# Mutating a nanobody against Death-associated inhibitor of apoptosis 2-like

The nanobody covered a surface made mostly of loops, where hydrophobic side chains lay among positively charged lysine and arginine. That surface belonged to Death-associated inhibitor of apoptosis 2-like, from Protostomia, and the sequence used may be one domain of the protein.

Target sequence: MILLEKLASLEEENRALKDARSCKVCMRREAVITFLPCGHLATCQYCAPAFRRCIICRKRITAINRIVLA

Starting nanobody: QVQLVESGGGLVQPRGSLRLSCAASGFVSSIILVSWYRQAPGKEREMVSTIAIEDDYINYSDSVKGRFTISRDNAKNTVYLHMNSLKPEDTAVYYCNALTQYGRPWGQGTQVTVSS

Predicted starting complex, target first:
């Protein structure tokens, strides 16, 4: 019983970490777009164009910055 | 605070149709987008469709594209999911979820069952 409870707790933590990294719109792809000037990392590249205001803080988006792996 | 209540679920024959409703109340002006998710027994929750409240954004998962239509009625603070050409694979509890400025509340869910 204790081992099964520990496994369930670890699975919940892993889900929460995955959700925290995910695009807040589609929840399918990783968040890679930072909205400027507010600086919030919120969406994947496919969801970002739909929004004129940051989906986290609602400040107007004037530019975006895509996180790029070298 | 935002509260969401789903309705419209039920039992339907294959190739049938249903309309789900997600009624929002409380601090509805904070809502940015509404999504429908579903969870079948023993499976992970998956996104079905998303609609933005103030923008022209609509998205569908590949599994429902062409069969399901999401729409909104901002005067009623309600989002609809029109489900057509239903299959046994669509059987699940359907949840609505709102992305708001202050959190991401869920509704209680409504059961959709497509007989096999």
């Amino acid at each position: 019983m204790i081992l099964l409870e520990k496994l369930a707790s670890l699975e919940e933590e892993n889900r929460a970490l995955k959700d925290a990294r995910s695009c807040k719109v589609c929840m399918r792809r990783e968040a890679v777009i930072t909205f400027l000037p507010c600086g919030h990392l919120a969406t994947c590249q496919y969801c970002a164009p739909a929004f004129r205001r940051c989906i986290i803080c609602r400040k107007r988006i004037t530019a975006i910055n895509r996180i790029v792996l070298a | 605070q935002v509260q969401l209540v789903e309705s419209g679920g039920g039992l339907v024959q294959p190739r049938g149709s249903l309309r789900l409703s997600c009624a929002a109340s409380g601090f509805v002006s904070s809502i940015i987008l509404v999504s429908w998710y579903r969870q079948a027994p023993g499976k992970e929750r998956e996104m079905v469709s998303t609609i933005a409240i103030e923008d022209d954004y609509i998205n569908y998962s590949d599994s429902v594209k062409g069969r399901f239509t999401i729409s909104r009625d901002n005067a009623k603070n309600t989002v609809y999911l029109h489900m057509n050409s239903l299959k046994p694979e669509d059987t699940a509890v359907y949840y609505c979820n709102a992305l708001t400025q202050y959190g991401r509340p869920w509704g209680q869910g409504t059961q959709v069952t497509v007989s096999s």

All structures and binding outcomes here were predicted from modeled complexes, and none was measured. Numbering runs sequentially along each chain, without an antibody scheme.

Initially, the binder's CDR1 loop placed Ile32 against target Ile55, and Leu33 against target Val25 and Phe51. In CDR2, Glu54 formed a salt bridge with target Arg58, while Tyr57 rested on target Val25 and Ala50. In CDR3, Leu99 met target Lys24, and Arg104 hydrogen-bonded to that lysine's backbone while leaning on target Met27.

Every mutation was in the binder. Each mutant was made from, and compared with, the parent sequence, meaning the best design up to that point.

## Leu33 to Arg, Asp55 to Ser, Gln101 to Pro

This mutant was a predicted regression from the parent sequence. Its position on the target was uncertain, but Arg33 would have brought a charge to the hydrophobic target residues Val25 and Phe51, a plausible cost. Binder Asp55 and Gln101 had only grazed the target.

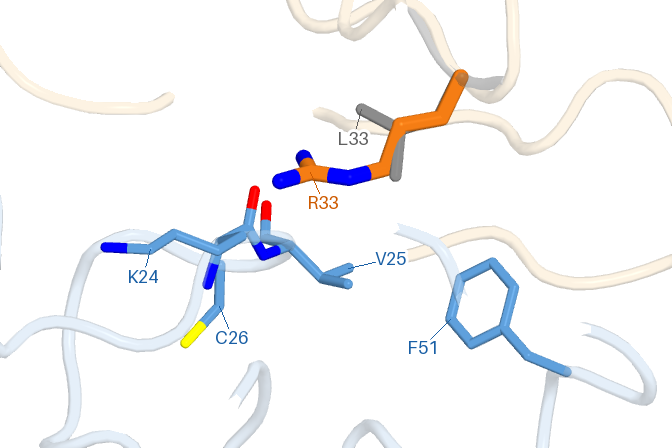
Leu33 to Arg, overlaid on the parent's pose, with the old side chain gray, the new one orange, and target Lys24, Val25, Cys26 and Phe51 blue. Throughout, dashed lines are the polar contacts of just the one model drawn; only those that persist from model to model count as bonds in the text.

## Asp55 to Glu, Tyr57 to Trp

Modeling suggested that these mutations left binding about unchanged, so the parent sequence stayed. The new contacts could not be assigned. Both CDR2 changes preserved chemical character, an acid at 55 and an aromatic ring at 57, which may explain the tolerance.

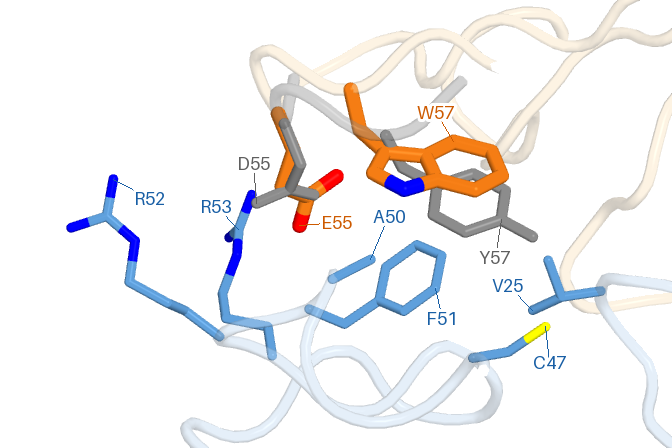
Asp55 to Glu and Tyr57 to Trp near target Val25, Ala50, Phe51 and Arg52.

## Tyr57 to Met, Gln101 to Asp

The pair was predicted to underperform the parent sequence. No reliable arrangement emerged, though flexible methionine may have covered target Val25 and Ala50 less well than a flat ring. The effect of the accompanying acid in CDR3 could not be separated out.

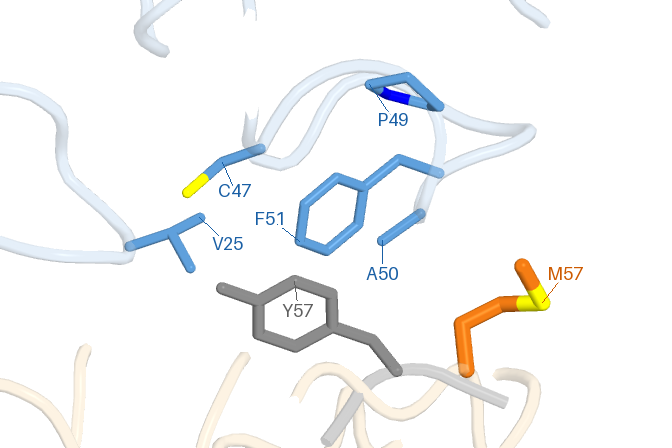
Tyr57 to Met beside target Val25, Ala50 and Phe51.

## Leu33 to Ile, Leu99 to Tyr

With these mutations, the binder was expected to bind about as well as before, and the parent sequence was retained. Ile33 kept target Val25 but lost Phe51, while Tyr99 lay against target Lys24 as leucine had. Lysine's long hydrocarbon stem can support either kind of side chain.

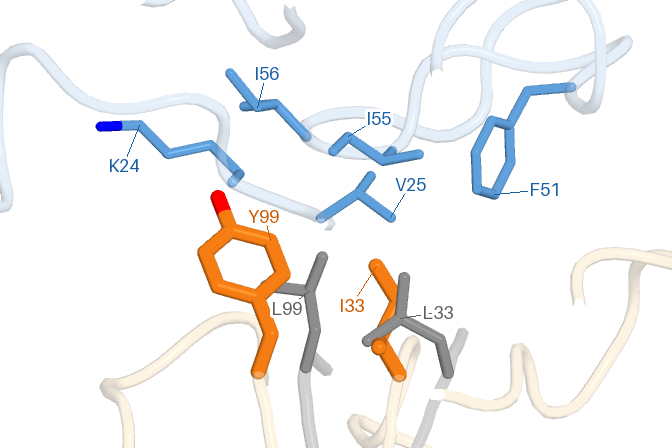
Leu33 to Ile and Leu99 to Tyr with target Lys24, Val25 and Phe51.

## Leu33 to Asp, Thr50 to Ile, Ala52 to Gln

The computed result was a step down from the parent sequence. The mutant could not be placed with confidence, but burying aspartate against target Val25 and Phe51 would mean stripping water from a charge. In CDR2, Thr50 had made no lasting contact and Ala52 had only brushed target Phe51.

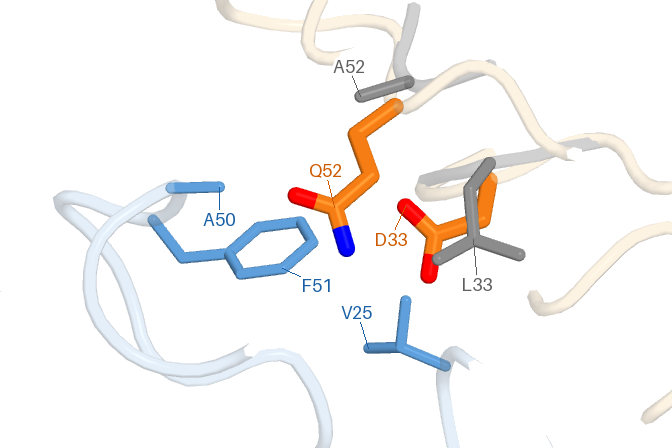
Leu33 to Asp and Ala52 to Gln, overlaid on the parent's pose, near target Val25, Ala50 and Phe51.

## Glu54 to Trp, Asp55 to Gln

The modeled complex suggested that this pair tightened binding, and it became the parent sequence. Trp54 traded the salt bridge with target Arg58 for packing against it, a natural pairing of an aromatic ring with arginine. Where Asp55 had scarcely reached the target, Gln55 lay against target Phe51 and Arg53 and hydrogen-bonded to the backbones of Arg52 and Arg53. Glutamine's extra length and ability to donate hydrogen bonds probably helped, although neither mutation was tested alone.

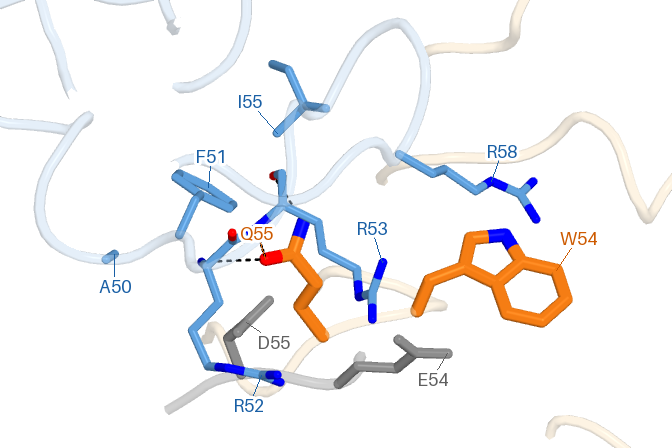
Glu54 to Trp and Asp55 to Gln with target Phe51, Arg52, Arg53 and Arg58.

## Leu33 to Phe, Tyr57 to Trp, Leu99 to Phe

This set fell far short of the parent sequence in predicted binding. Its contacts were unresolved. Trp57 and an aromatic residue at 99 had each been tolerated in earlier mutants, so Phe33, or the combined bulk around target Lys24 and Val25, was a likely cause.

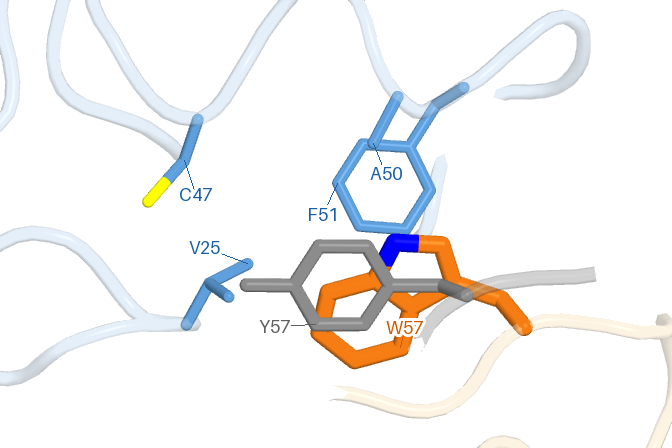
Tyr57 to Trp beside target Val25, Cys47, Ala50 and Phe51.

## Ser30 to Ala, Tyr57 to His, Arg104 to His

After these changes, the binder was expected to bind far worse. No dependable structure resulted. Histidine may have been too small and polar to replace Tyr57 on target Val25, Ala50 and Phe51, or too short to replace Arg104 at target Lys24 and Met27. Binder Ser30 had no stable contact to lose.

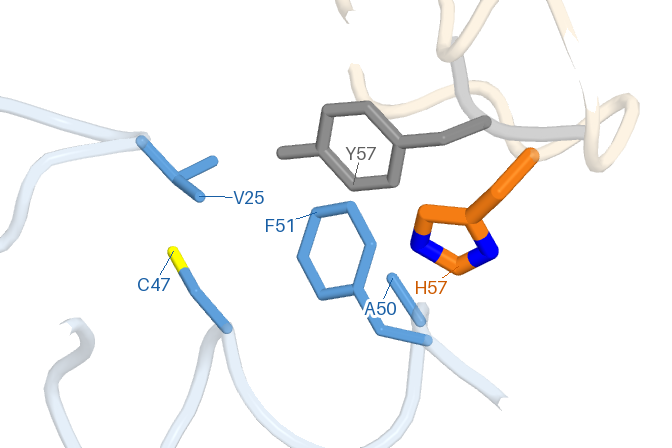
Tyr57 to His near target Val25, Ala50 and Phe51.

## Trp54 to Tyr, Gln55 to Asp, Tyr57 to Ile

These CDR2 mutations were a predicted setback relative to the parent sequence. The binding geometry was uncertain, but aspartate lacks glutamine's donor group and probably forfeited the hydrogen bonds to target Arg52 and Arg53. The smaller side chains at 54 and 57 may also have reduced packing.

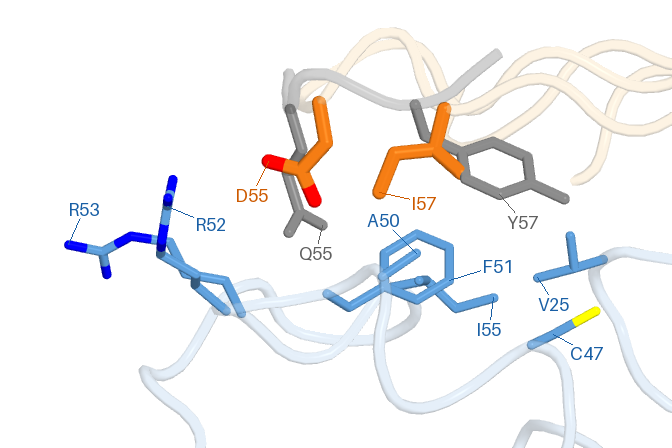
Gln55 to Asp and Tyr57 to Ile with target Val25, Phe51, Arg52 and Arg53.

## Ile32 to Tyr, Trp54 to Glu, Arg104 to Glu

Modeling indicated that this combination greatly loosened binding. It replaced the partners of target Ile55, Arg58, Lys24 and Met27 all at once, and no trustworthy placement was found. Adding acids against a positively charged surface was apparently no substitute for a local fit.

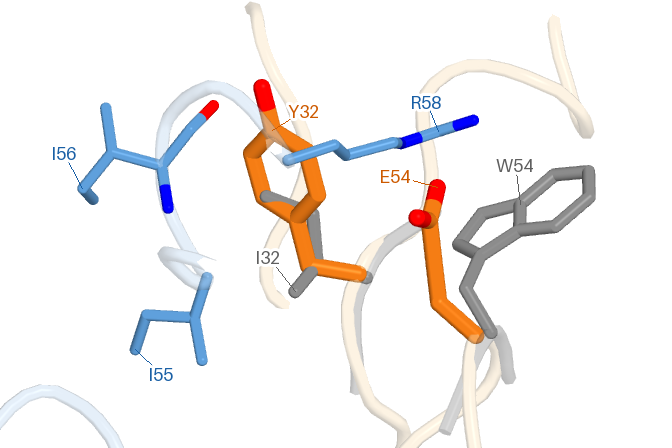
Ile32 to Tyr and Trp54 to Glu, overlaid on the parent's pose, near target Ile55, Ile56 and Arg58.

## Ser30 to Leu, Ile31 to Val, Leu99 to Asn

This set was predicted to outperform the parent sequence and replaced it. Asn99 exchanged packing on target Lys24 for a hydrogen bond to its backbone, while binder positions 30 and 31 still made no steady contact.

Elsewhere, binder Gln101 settled onto target Ile56, and Arg104 gave up its bond to target Lys24 for packing and a salt bridge with target Asp19. Binder Gln55 lost its bond to target Arg52. The gain may therefore have come from a wider adjustment of CDR3.

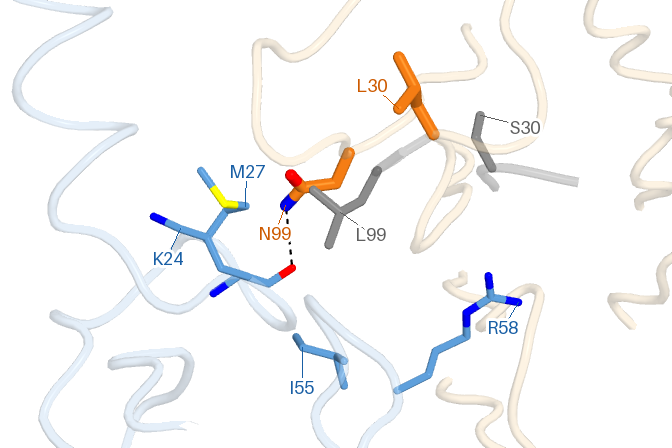
Ser30 to Leu and Leu99 to Asn with target Lys24, Met27, Ile55 and Arg58.

## Leu33 to Gly, Gln55 to Trp, Tyr57 to Asn

Here the binder ended up with much weaker predicted binding. Although its new contacts were unknown, Gly33 and Asn57 removed much of the hydrophobic surface that had covered target Val25. Trp55 also lacked the amide that had probably supplied the bond to target Arg53.

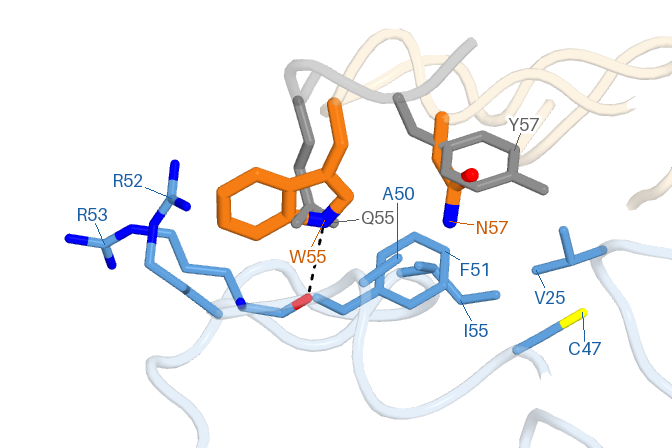
Gln55 to Trp and Tyr57 to Asn near target Val25, Ala50, Phe51 and Arg53.

## Leu33 to Phe, Asn99 to Arg

The pair was a large computed regression from the parent sequence. Phe33 reached target Phe51 and Ile55 as well as Val25, and Arg99 kept the bond to target Lys24 while adding Met27. Binder Ser29 gained a backbone hydrogen bond to target Arg58, whereas Arg104 lost its packing on target Asp19. These contacts did not explain the result: a busier interface need not be a better one.

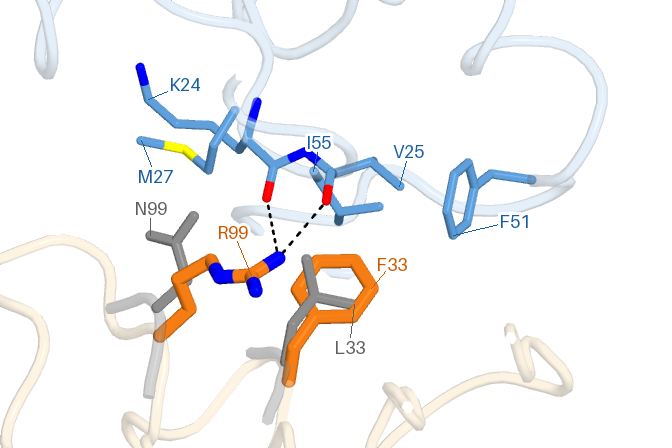
Leu33 to Phe and Asn99 to Arg with target Lys24, Val25, Met27, Phe51 and Ile55.

## Gln101 to Phe, Arg104 to Phe

The models suggested that these CDR3 mutations sharply weakened binding. The mutant's orientation remained unclear, but phenylalanine could not reproduce the salt bridge from Arg104 to target Asp19. A rigid ring at 101 may also have fitted poorly against target Ile56.

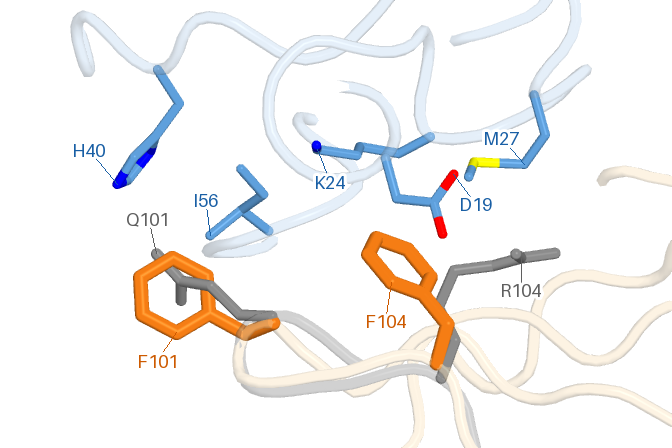
Gln101 to Phe and Arg104 to Phe near target Asp19, Met27 and Ile56.

## Ile32 to Thr, Leu33 to Phe, Tyr57 to Thr

This mutant trailed the parent sequence by a wide predicted margin. Without a convincing complex, the cause was open. Phe33 had already appeared in much poorer mutants, and Thr57 was probably too small to span target Val25, Ala50 and Phe51. Thr32 altered the partner of target Ile55 and Ile56, with unknown effect.

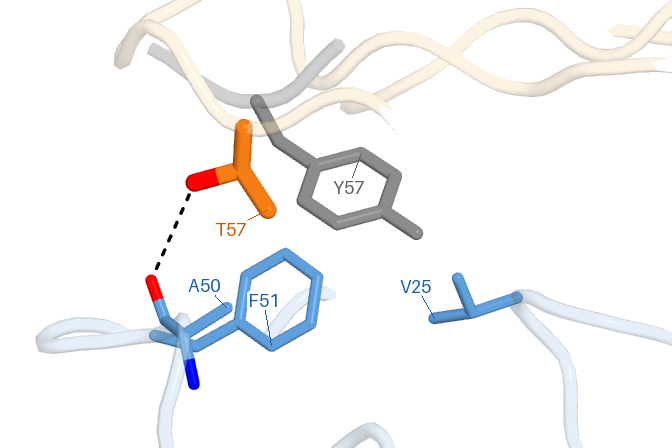
Tyr57 to Thr beside target Val25, Ala50 and Phe51.

## Leu33 to Phe, Asn99 to Tyr, Arg104 to Phe

With these three aromatic residues, the binder was expected to bind far less well. No contacts could be established for them. The rings may have crowded target Lys24 and Val25, and removing Arg104 again ruled out its salt bridge with target Asp19.

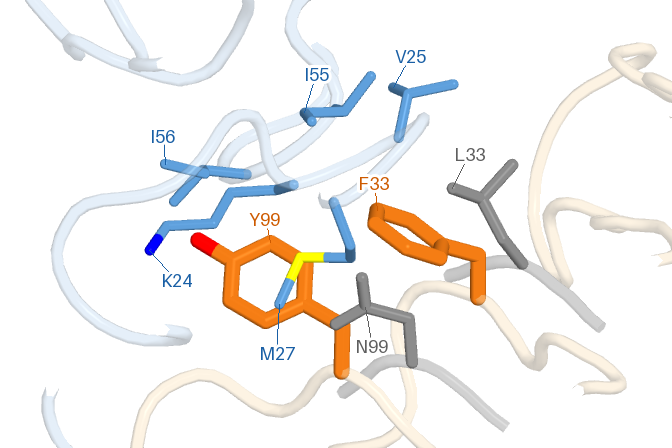
Leu33 to Phe and Asn99 to Tyr with target Lys24, Val25, Met27 and Ile55.

## Leu30 to Ser, Ile32 to Thr, Asn99 to Leu

This mutant was a predicted improvement and became the parent sequence. Thr32 kept packing on target Ile55, added a hydrogen bond to its backbone, and touched Arg58 instead of Ile56. Threonine is branched like isoleucine but carries a hydroxyl, which plausibly suited this partly polar site.

The other mutations restored starting residues: Leu99 lay against target Lys24 and Ile55, and Ser30 made no lasting contact. Binder Ser29 and Gln55 gained hydrogen bonds to target Arg58 and Arg52, respectively, and Leu33 reached target Ile55. Binder Arg104 left target Asp19 and returned to the Lys24 backbone.

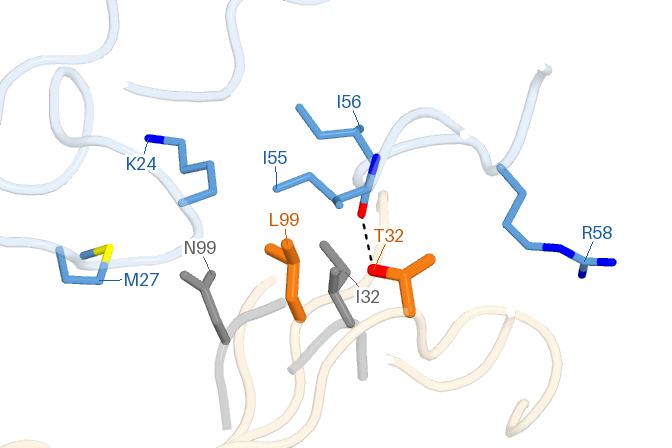
Ile32 to Thr and Asn99 to Leu with target Lys24, Ile55, Ile56 and Arg58.

## Ser29 to Ala, Tyr57 to Phe, Arg104 to Pro

The modeled complex pointed to far looser binding than for the parent sequence. Ala29 and Phe57 preserved their predecessors' contacts, but Pro104 lost both target Lys24 and Met27, making it the likeliest cause. Proline may also have reshaped CDR3. Binder Leu33 lost target Val25, and new contacts from binder Tyr37 to target Met27 and from Leu99 to target Ile56 evidently did not compensate.

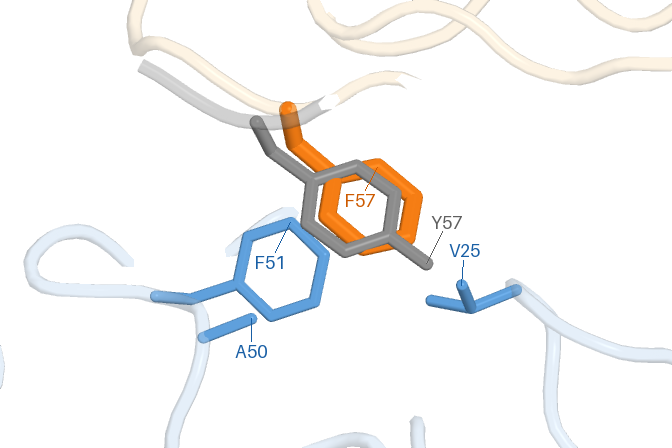
Tyr57 to Phe beside target Val25, Ala50 and Phe51.

## Trp54 to Glu, Leu99 to Met, Gln101 to Ile

This set was predicted to underperform the parent sequence severely. Glu54 hardly reached target Arg58, losing tryptophan's packing without restoring the original salt bridge. Met99 kept target Lys24 but moved from Ile55 to Ile56, and Ile101 shifted from target Ile56 to Cys57. Binder Leu33 gained target Phe51, while Arg104 lost target Met27. Both the lost ring and the altered CDR3 contacts may have contributed.

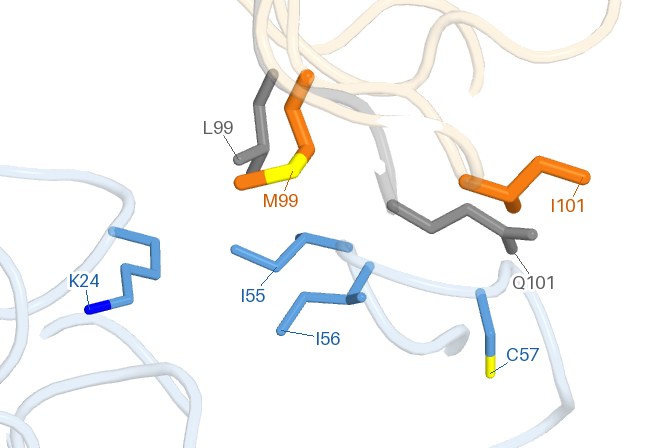
Leu99 to Met and Gln101 to Ile with target Lys24, Ile55, Ile56 and Cys57.

## The resulting design: Ile31 to Val, Ile32 to Thr, Glu54 to Trp, Asp55 to Gln

Best sequence overall: QVQLVESGGGLVQPRGSLRLSCAASGFVSSVTLVSWYRQAPGKEREMVSTIAIWQDYINYSDSVKGRFTISRDNAKNTVYLHMNSLKPEDTAVYYCNALTQYGRPWGQGTQVTVSS

With these four net mutations, the nanobody was predicted to bind far better than the starting design. Confidence in its modeled interface was moderate.

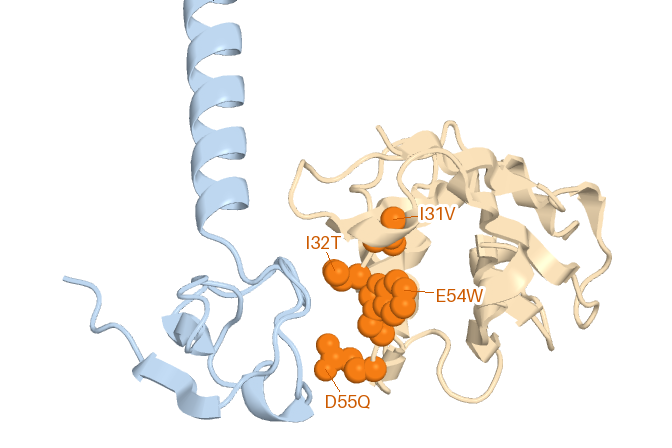
The final complex, with the target pale blue, the binder pale orange, and side chains that differ from the start as orange spheres.

## What the predictions favored against this target

The predictions favored hydrophobic packing combined with hydrogen bonds to the backbone of the target's loops. In CDR1, that meant a small hydroxyl-bearing residue, Thr32, at target Ile55, and a medium aliphatic one, Leu33, at target Val25 and Ile55. In CDR2, it meant a large ring, Trp54, on target Arg58, an amide, Gln55, at the backbone of target Arg52 and Arg53, and an aromatic residue at 57 over target Val25, Ala50 and Phe51. In CDR3, Leu99 and the long, charged Arg104 shared target Lys24, with Arg104 also covering Met27 and Gln101 resting on target Ile56.

The predictions disfavored mutants with a charge, glycine or phenylalanine at binder position 33, a small or nonaromatic residue at 57, or any tested replacement for Arg104. Because mutations always came in groups, these preferences remained inferences. Overall, the models favored side chains that fitted each site over simply adding bulk or negative charge.